Q: Which surface does the binder cover? The target is a cystatin domain-containing protein from Stentor coeruleus: MKAGGFNAAQAATGEVQNIIEQVRNAVADQIGNVGEYRAHSFQRQVVAGTNYKVKVHIFGDQYIHIKVFVPLPYTQQPPQLSTCETGKTESDPIN

The starting minibinder is: SGEHLNVKVDKKLLYAHLKNADHIDIREDAKILIKAVFDWLYEEAKNSPESRKILKRKYNEYMRKVEKAKSVKEFRELYEEFVNFLIENVQ

This is the structural model for those sequences.
């Protein structure tokens, strides 16, 4: 069983970019407007839905780590921002 | 075997659940997703005892198969089979 239930980090995909776009406003509410806002890498965990931890590039060498819960499709509920951590670099591991 | 379920659901939602097979990496992931889809359809079938009986039988069948399976490929395939059964038999 995976530690914490999350997979190893993977390069971001269009699916992951789409997910974090849906919580962009929530992130901006916490840290101010973001510039580039491009998913760089992620880990995910199946729960009744899916938890994502995503490394997001915002400026130059500045990154954030966000946690997003994606409810199961049948609920028809949008992704939800769980946490947002600032002050990250490209090489910082996702926790 | 083709077993009709007197349950109306948007099949786009079932196809979206089918794609979640890619998220399965361990046995427990498959069990969580099978149970979640079962719980959803079981509630949708609340006015059809016969449909609920079919759903429960299939749920138990696939949970037993997942317990016997030994690889990620098998976990994913069993989940896909369960969801495809639903796609093929709901209204």
């Amino acid at each position: 069983m995976k530690a914490g239930g999350f997979n190893a980090a993977q390069a971001a995909t269009g699916e992951v970019q789409n997910i974090i776009e849906q919580v962009r406003n929530a992130v901006a509410d916490q840290i101010g407007n973001v510039g580039e806002y491009r998913a760089h890498s992620f880990q995910r965990q199946v729960v009744a839905g899916t938890n994502y931890k995503v490394k997001v590039h915002i400026f130059g060498d500045q990154y954030i780590h966000i946690k997003v819960f994606v409810p199961l499709p049948y609920t028809q509920q949008p992704p939800q921002l769980s946490t947002c951590e600032t002050g990250k670099t490209e090489s910082d591991p996702i926790n | 075997s083709g077993e009709h379920l007197n349950v109306k659901v948007d099949k786009k939602l079932l196809y979206a659940h089918l794609k979640n097979a890619d998220h399965i990496d361990i046995r427990e992931d498959a069990k969580i997703l099978i149970k979640a889809v079962f719980d959803w359809l079981y509630e949708e079938a609340k006015n059809s005892p016969e449909s609920r009986k079919i759903l429960k039988r299939k749920y138990n069948e696939y949970m037993r198969k997942v317990e016997k399976a030994k690889s990620v490929k098998e976990f994913r395939e069993l989940y896909e089979e369960f969801v495809n059964f639903l796609i093929e038999n709901v209204q």

A: It covers the target's N-terminal stretch, the hairpin around Val46 and the turn formed by Leu72, Pro73 and Tyr74, mainly with its first two helices. All structures and outcomes here come from computation, not from an assay.

Q: Would the first trial, D22E+D25R+D29N, hurt the binder's grip?

A: Yes, predicted binding drops sharply, and no reliable complex emerges. Binder Asp22 and Asp25 only graze the target, but Asp29, in helix 2, forms a salt bridge with target Lys2. Neutral asparagine cannot keep that pairing, though any of the edits could be responsible.

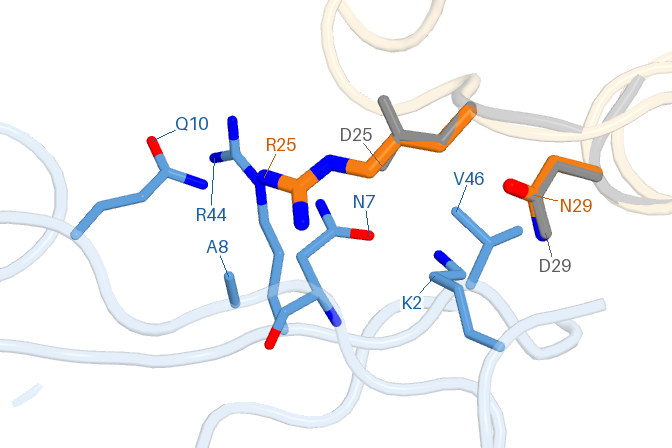
D29N and D25R are overlaid on the template's pose near target Lys2, Asn7 and Val46, with old side chains gray, new ones orange and target residues blue. Each close-up shows one of several predicted models, with close polar atoms joined by dashes; only those that persist from model to model count as bonds in the text.

Q: Would D25H+I26L, in the loop after helix 1, make binding worse or better?

A: Neither, by prediction. His25 hydrogen-bonds to target Asn7, which aspartate only brushes, and Leu26 just reaches target Gly4. These added contacts bring no clear gain, so the template stays.

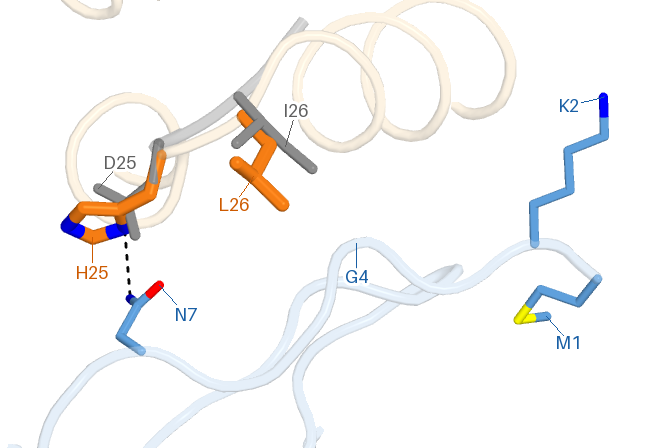
D25H and I26L are shown with target Gly4 and Asn7.

Q: Is L13I+H17Y+N20G, along helix 1, worth it?

A: Probably not: predicted binding falls steeply, with no dependable pose. In the template, Leu13 lies against target Tyr74 and Gln76, while His17 fits against target Leu72, Pro73 and Tyr74 and hydrogen-bonds to the Tyr74 backbone. Tyrosine may be too long for that bond, and glycine could also loosen the helix.

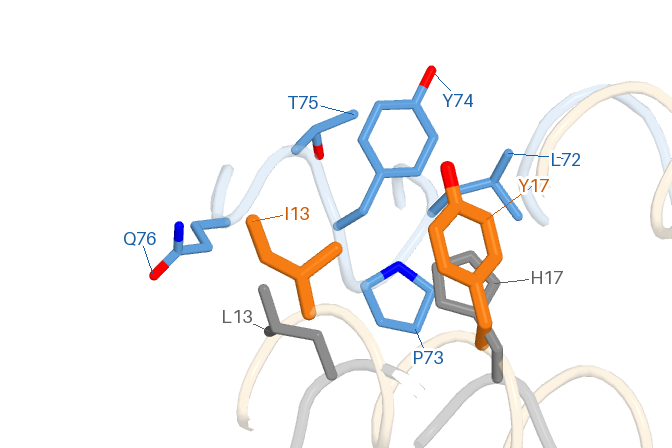
H17Y and L13I are overlaid on the template's pose beside target Leu72 through Gln76.

Q: Would S1G+N20E+I26R weaken the hold?

A: No, it is predicted to improve it, and this becomes the template. Glu20 rests on target Leu72 and Pro73, which the shorter asparagine hardly reaches. Arg26 touches target Gly5 and hydrogen-bonds to its backbone, where isoleucine has no lasting contact. Position 1 stays off the interface, so the two longer side chains are the likelier contributors.

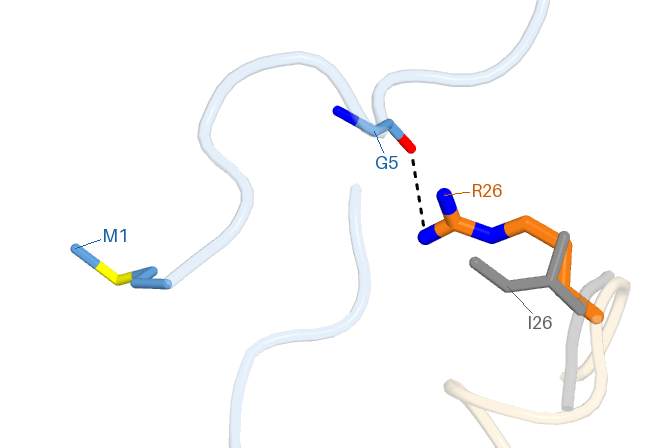
I26R is shown with target Met1 and Gly5.

Q: Hypothetically, is H23P+I32L better or worse?

A: Far worse in the prediction, which finds no convincing pose. The template's His23 hydrogen-bonds to target Glu15 and Thr50, and its Ile32 sits on target Val46 and Val47. Proline cannot make those side-chain bonds and may distort helix 1; leucine's separate effect is unknown.

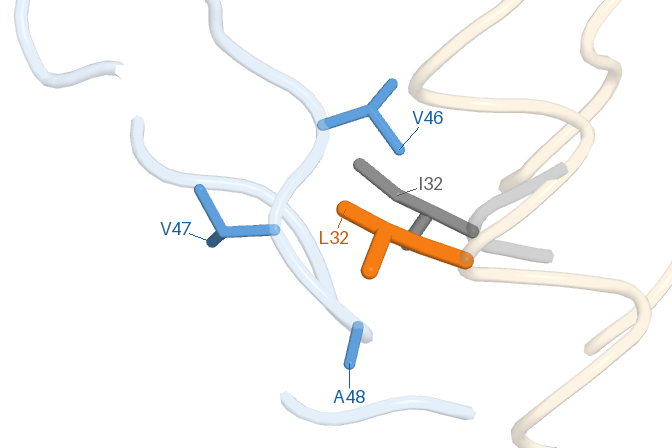
I32L is overlaid on the template's pose beside target Val46, Val47 and Ala48.

Q: Is H17L+E20W+W40V worth making?

A: Probably not; a large loss is predicted, and the binder's placement becomes uncertain. All three positions face the target's Leu72 to Tyr74 turn. Leucine cannot make His17's hydrogen bond, tryptophan adds bulk at 20, and valine offers target Tyr74 much less surface than Trp40. Any of these could explain it.

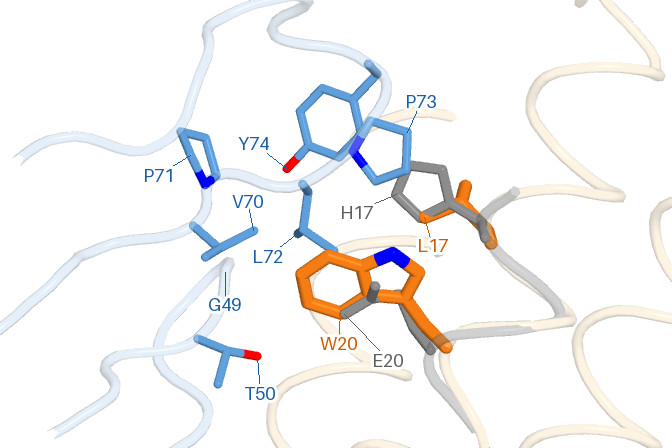
E20W and H17L are shown with target Val70 through Tyr74.

Q: Would L13R+W40F hurt binding?

A: Yes, heavily, according to the prediction. Arg13 keeps leucine's partners and adds a hydrogen bond to the target's Tyr74 backbone, and Phe40 still meets that tyrosine. Binder Asp25 loses its bond to target Asn7, but the contacts hardly explain so large a fall.

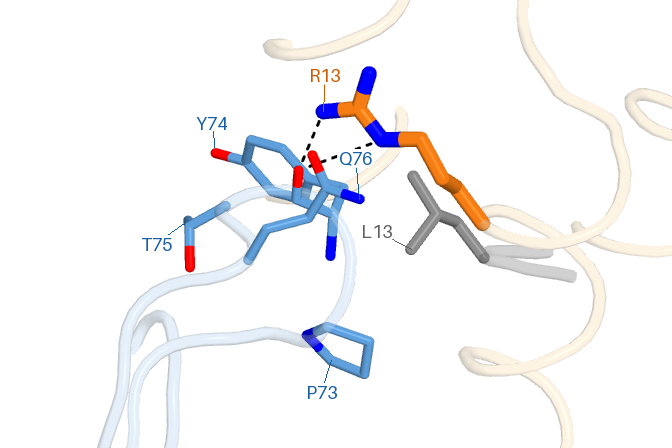
L13R is shown with target Pro73 through Gln76.

Q: Does H23F+D25L come out better or worse?

A: Worse, as modelled. Phe23 still leans on target Arg44 but cannot make histidine's hydrogen bonds to target Glu15 and Thr50, and Leu25 gives up the bond to target Asn7. Greasy side chains seem a poor match for this polar patch.

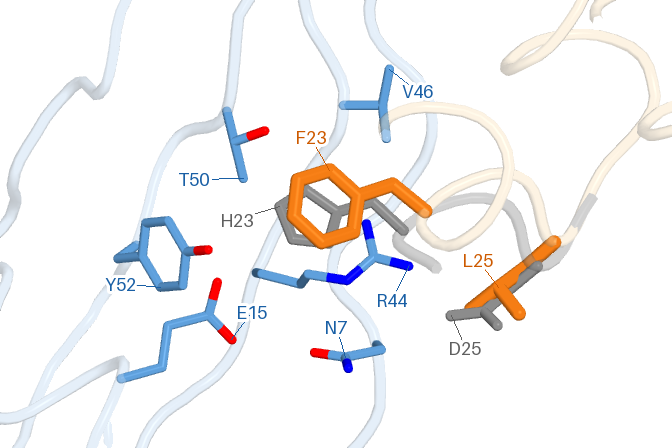
H23F and D25L are shown with target Asn7, Glu15, Arg44 and Thr50.

Q: What about E28M+E43K, in helix 2?

A: A gain is predicted, and both edits join the template. Glu28 has no steady partner, whereas Met28 settles against target Met1, as binder Lys31 now does too. Arg26 stops packing against target Gly5. The nonpolar methionine pairing plausibly helps, although Lys43, off the interface, could contribute indirectly.

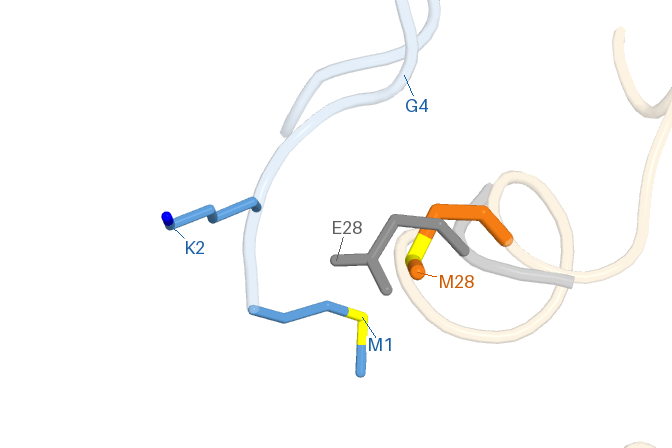
E28M is shown with target Met1, Lys2 and Gly4.

Q: Would L13F+A36M loosen the grip?

A: Yes, predicted binding is much weaker. Phe13 keeps leucine's partners, and Met36 reaches target Ala48 and Leu72, where alanine only skims Leu72. However, binder Glu20 loses Leu72 and His23 loses its bond to target Thr50, suggesting that the extra bulk nudges helix 1 out of place.

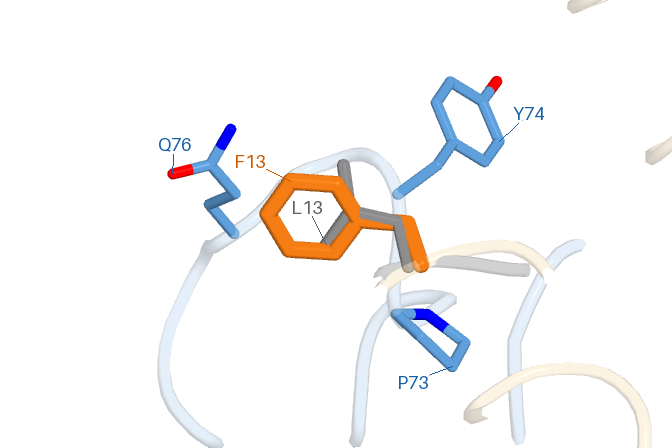
L13F is shown with target Pro73, Tyr74 and Gln76.

Q: Would H17Y+D22N bind better or worse?

A: Much worse, by prediction. Tyr17 still covers the target's turn but lacks histidine's backbone hydrogen bond. Binder Ala36 gains target Leu72, while Leu13 loses target Tyr74 and Glu20 loses Leu72 and Pro73. Position 22 only grazes target Arg44 either way, so the larger ring is the likelier cause.

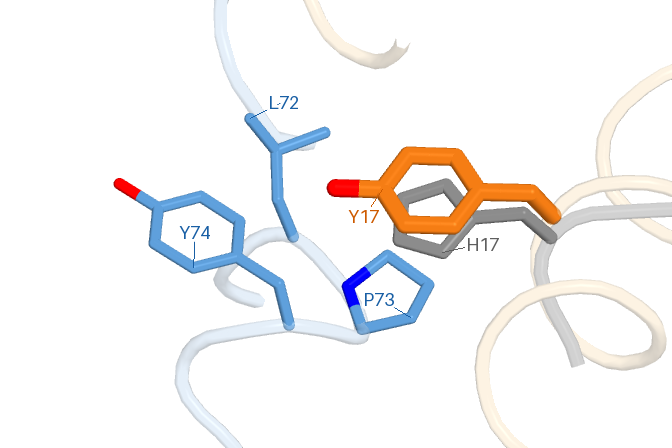
H17Y is shown with target Leu72, Pro73 and Tyr74.

Q: Is L13E+A16K worthwhile?

A: Probably not, as a steep decline is predicted. Glu13 still touches target Tyr74 and now hydrogen-bonds to Gln76, and Lys16 meets target Pro73 as alanine does. With little contact lost, the cost may come from placing charges against these largely nonpolar rings.

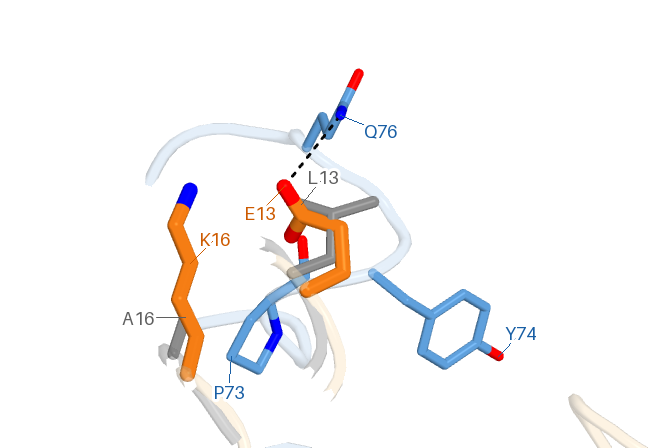
L13E and A16K are shown with target Pro73, Tyr74 and Gln76.

Q: Would H17K+K31Q harm binding?

A: Yes, severely in the prediction, leaving no trustworthy pose. Lysine can donate hydrogen bonds but lacks His17's compact ring, which may matter against the target's turn. The other edit replaces Lys31, a partner of target Met1, so the effects cannot be separated.

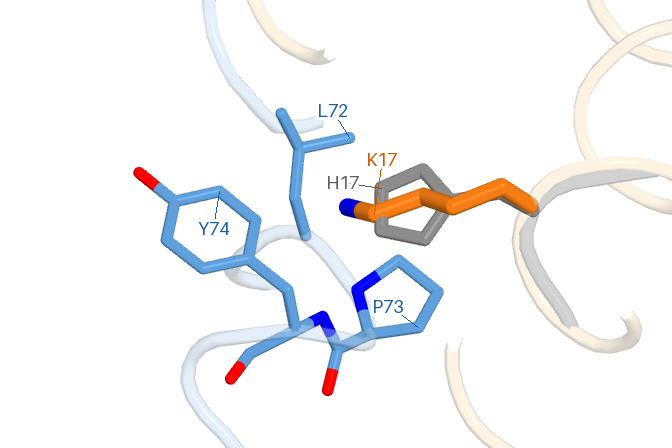
H17K is overlaid on the template's pose beside target Leu72, Pro73 and Tyr74.

Q: And H17F+W40M: better or worse?

A: Far worse, as computed, with no assured placement. Phenylalanine keeps a ring at 17 but has no side-chain group to bond with the target's Tyr74 backbone. Methionine also removes the broad Trp40 ring beside that tyrosine, so both edits may contribute.

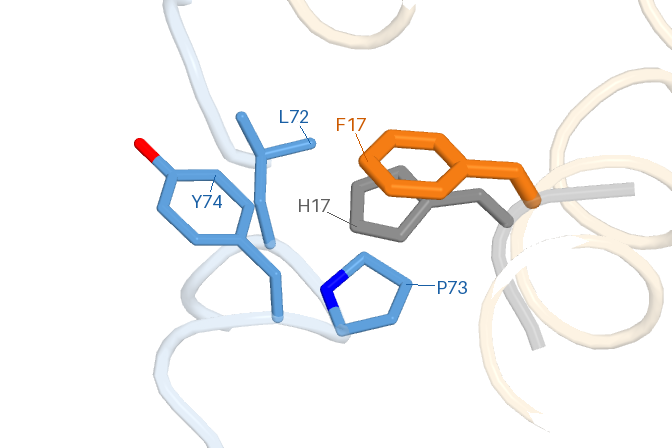
H17F is shown with target Leu72, Pro73 and Tyr74.

Q: Does H23Q+L33F pay off?

A: Probably not; binding is predicted to fall. Gln23 keeps the template's hydrogen bonds to target Glu15 and Tyr52, but trades the Thr50 bond and packing on Arg44 for a bond to Arg44. Phe33 adds target Leu72 to its Val46 contact, while binder Glu20 loses Leu72. Binder Asp25 gains a salt bridge to Arg44, but binder Arg76 comes near that same positive charge. The rearrangement seems to cost more than it adds.

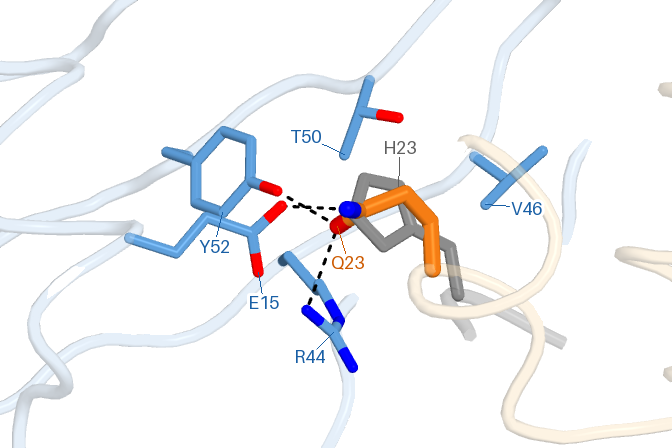
H23Q is shown with target Glu15, Arg44, Thr50 and Tyr52.

Q: Would L13V+F85W hurt the grip?

A: No, an improvement is predicted, and this becomes the template. The smaller Val13 keeps target Tyr74 and lets go of Gln76. Position 85, in helix 4, has no steady target contact before or after. The contacts don't explain the gain; a closer fit at 13 or altered packing within the binder might.

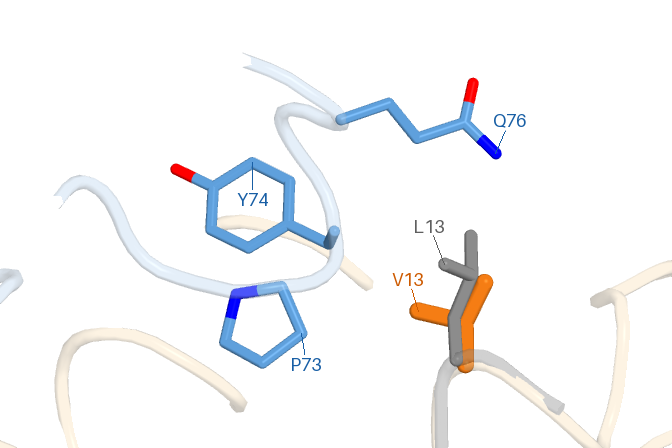
L13V is shown with target Pro73, Tyr74 and Gln76.

Q: Is N6P+D25Q+R57K better or worse?

A: Neither; predicted binding holds steady, and the template stays. Binder positions 6 and 57 are off the interface. Gln25 only brushes target Asn7 where aspartate hydrogen-bonds, suggesting that this bond is dispensable.

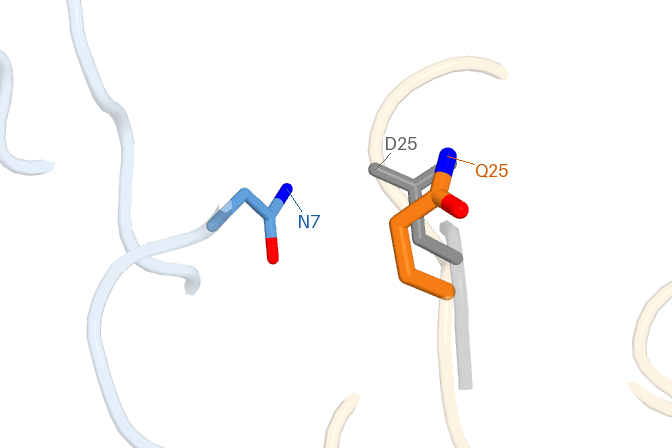
D25Q is shown with target Asn7.

Q: Which design is best overall?

A: The one carrying S1G+L13V+N20E+I26R+E28M+E43K+F85W, predicted to bind far better than the start, with a confidently modelled interface: GGEHLNVKVDKKVLYAHLKEADHIDRRMDAKILIKAVFDWLYKEAKNSPESRKILKRKYNEYMRKVEKAKSVKEFRELYEEFVNWLIENVQ

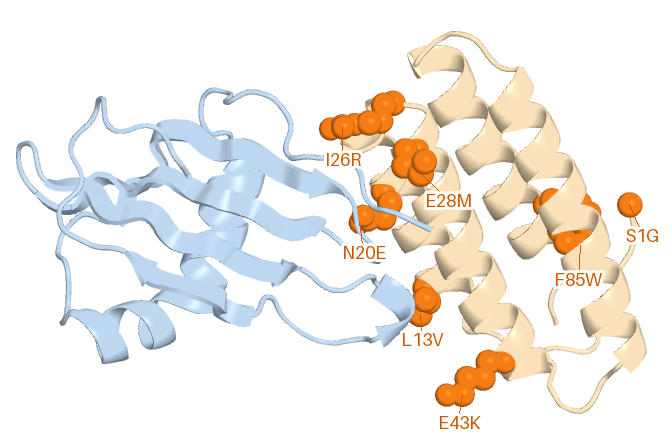
The final complex shows the target in pale blue, the binder in pale orange and side chains changed from the start as orange spheres.

Q: What does this target want from a binder?

A: At the target's Leu72 to Tyr74 turn, the predictions favor compact, nonpolar Val13 and Ala16, the reach of Glu20, the broad ring of Trp40, and His17, which both packs and bonds to the backbone. They favor His23 for the polar patch of target Glu15, Thr50 and Tyr52, and aliphatic Ile32 and Leu33 over target Val46. Along the target's N-terminus, they favor Arg26 for hydrogen bonding and Met28 against target Met1, while position 25 tolerates several polar side chains.

They disfavor designs that replace His17, His23 or Trp40, put charge or bulk at 13 and 16, or enlarge 33 and 36. Every trial combines edits, so these preferences for individual positions remain inferences.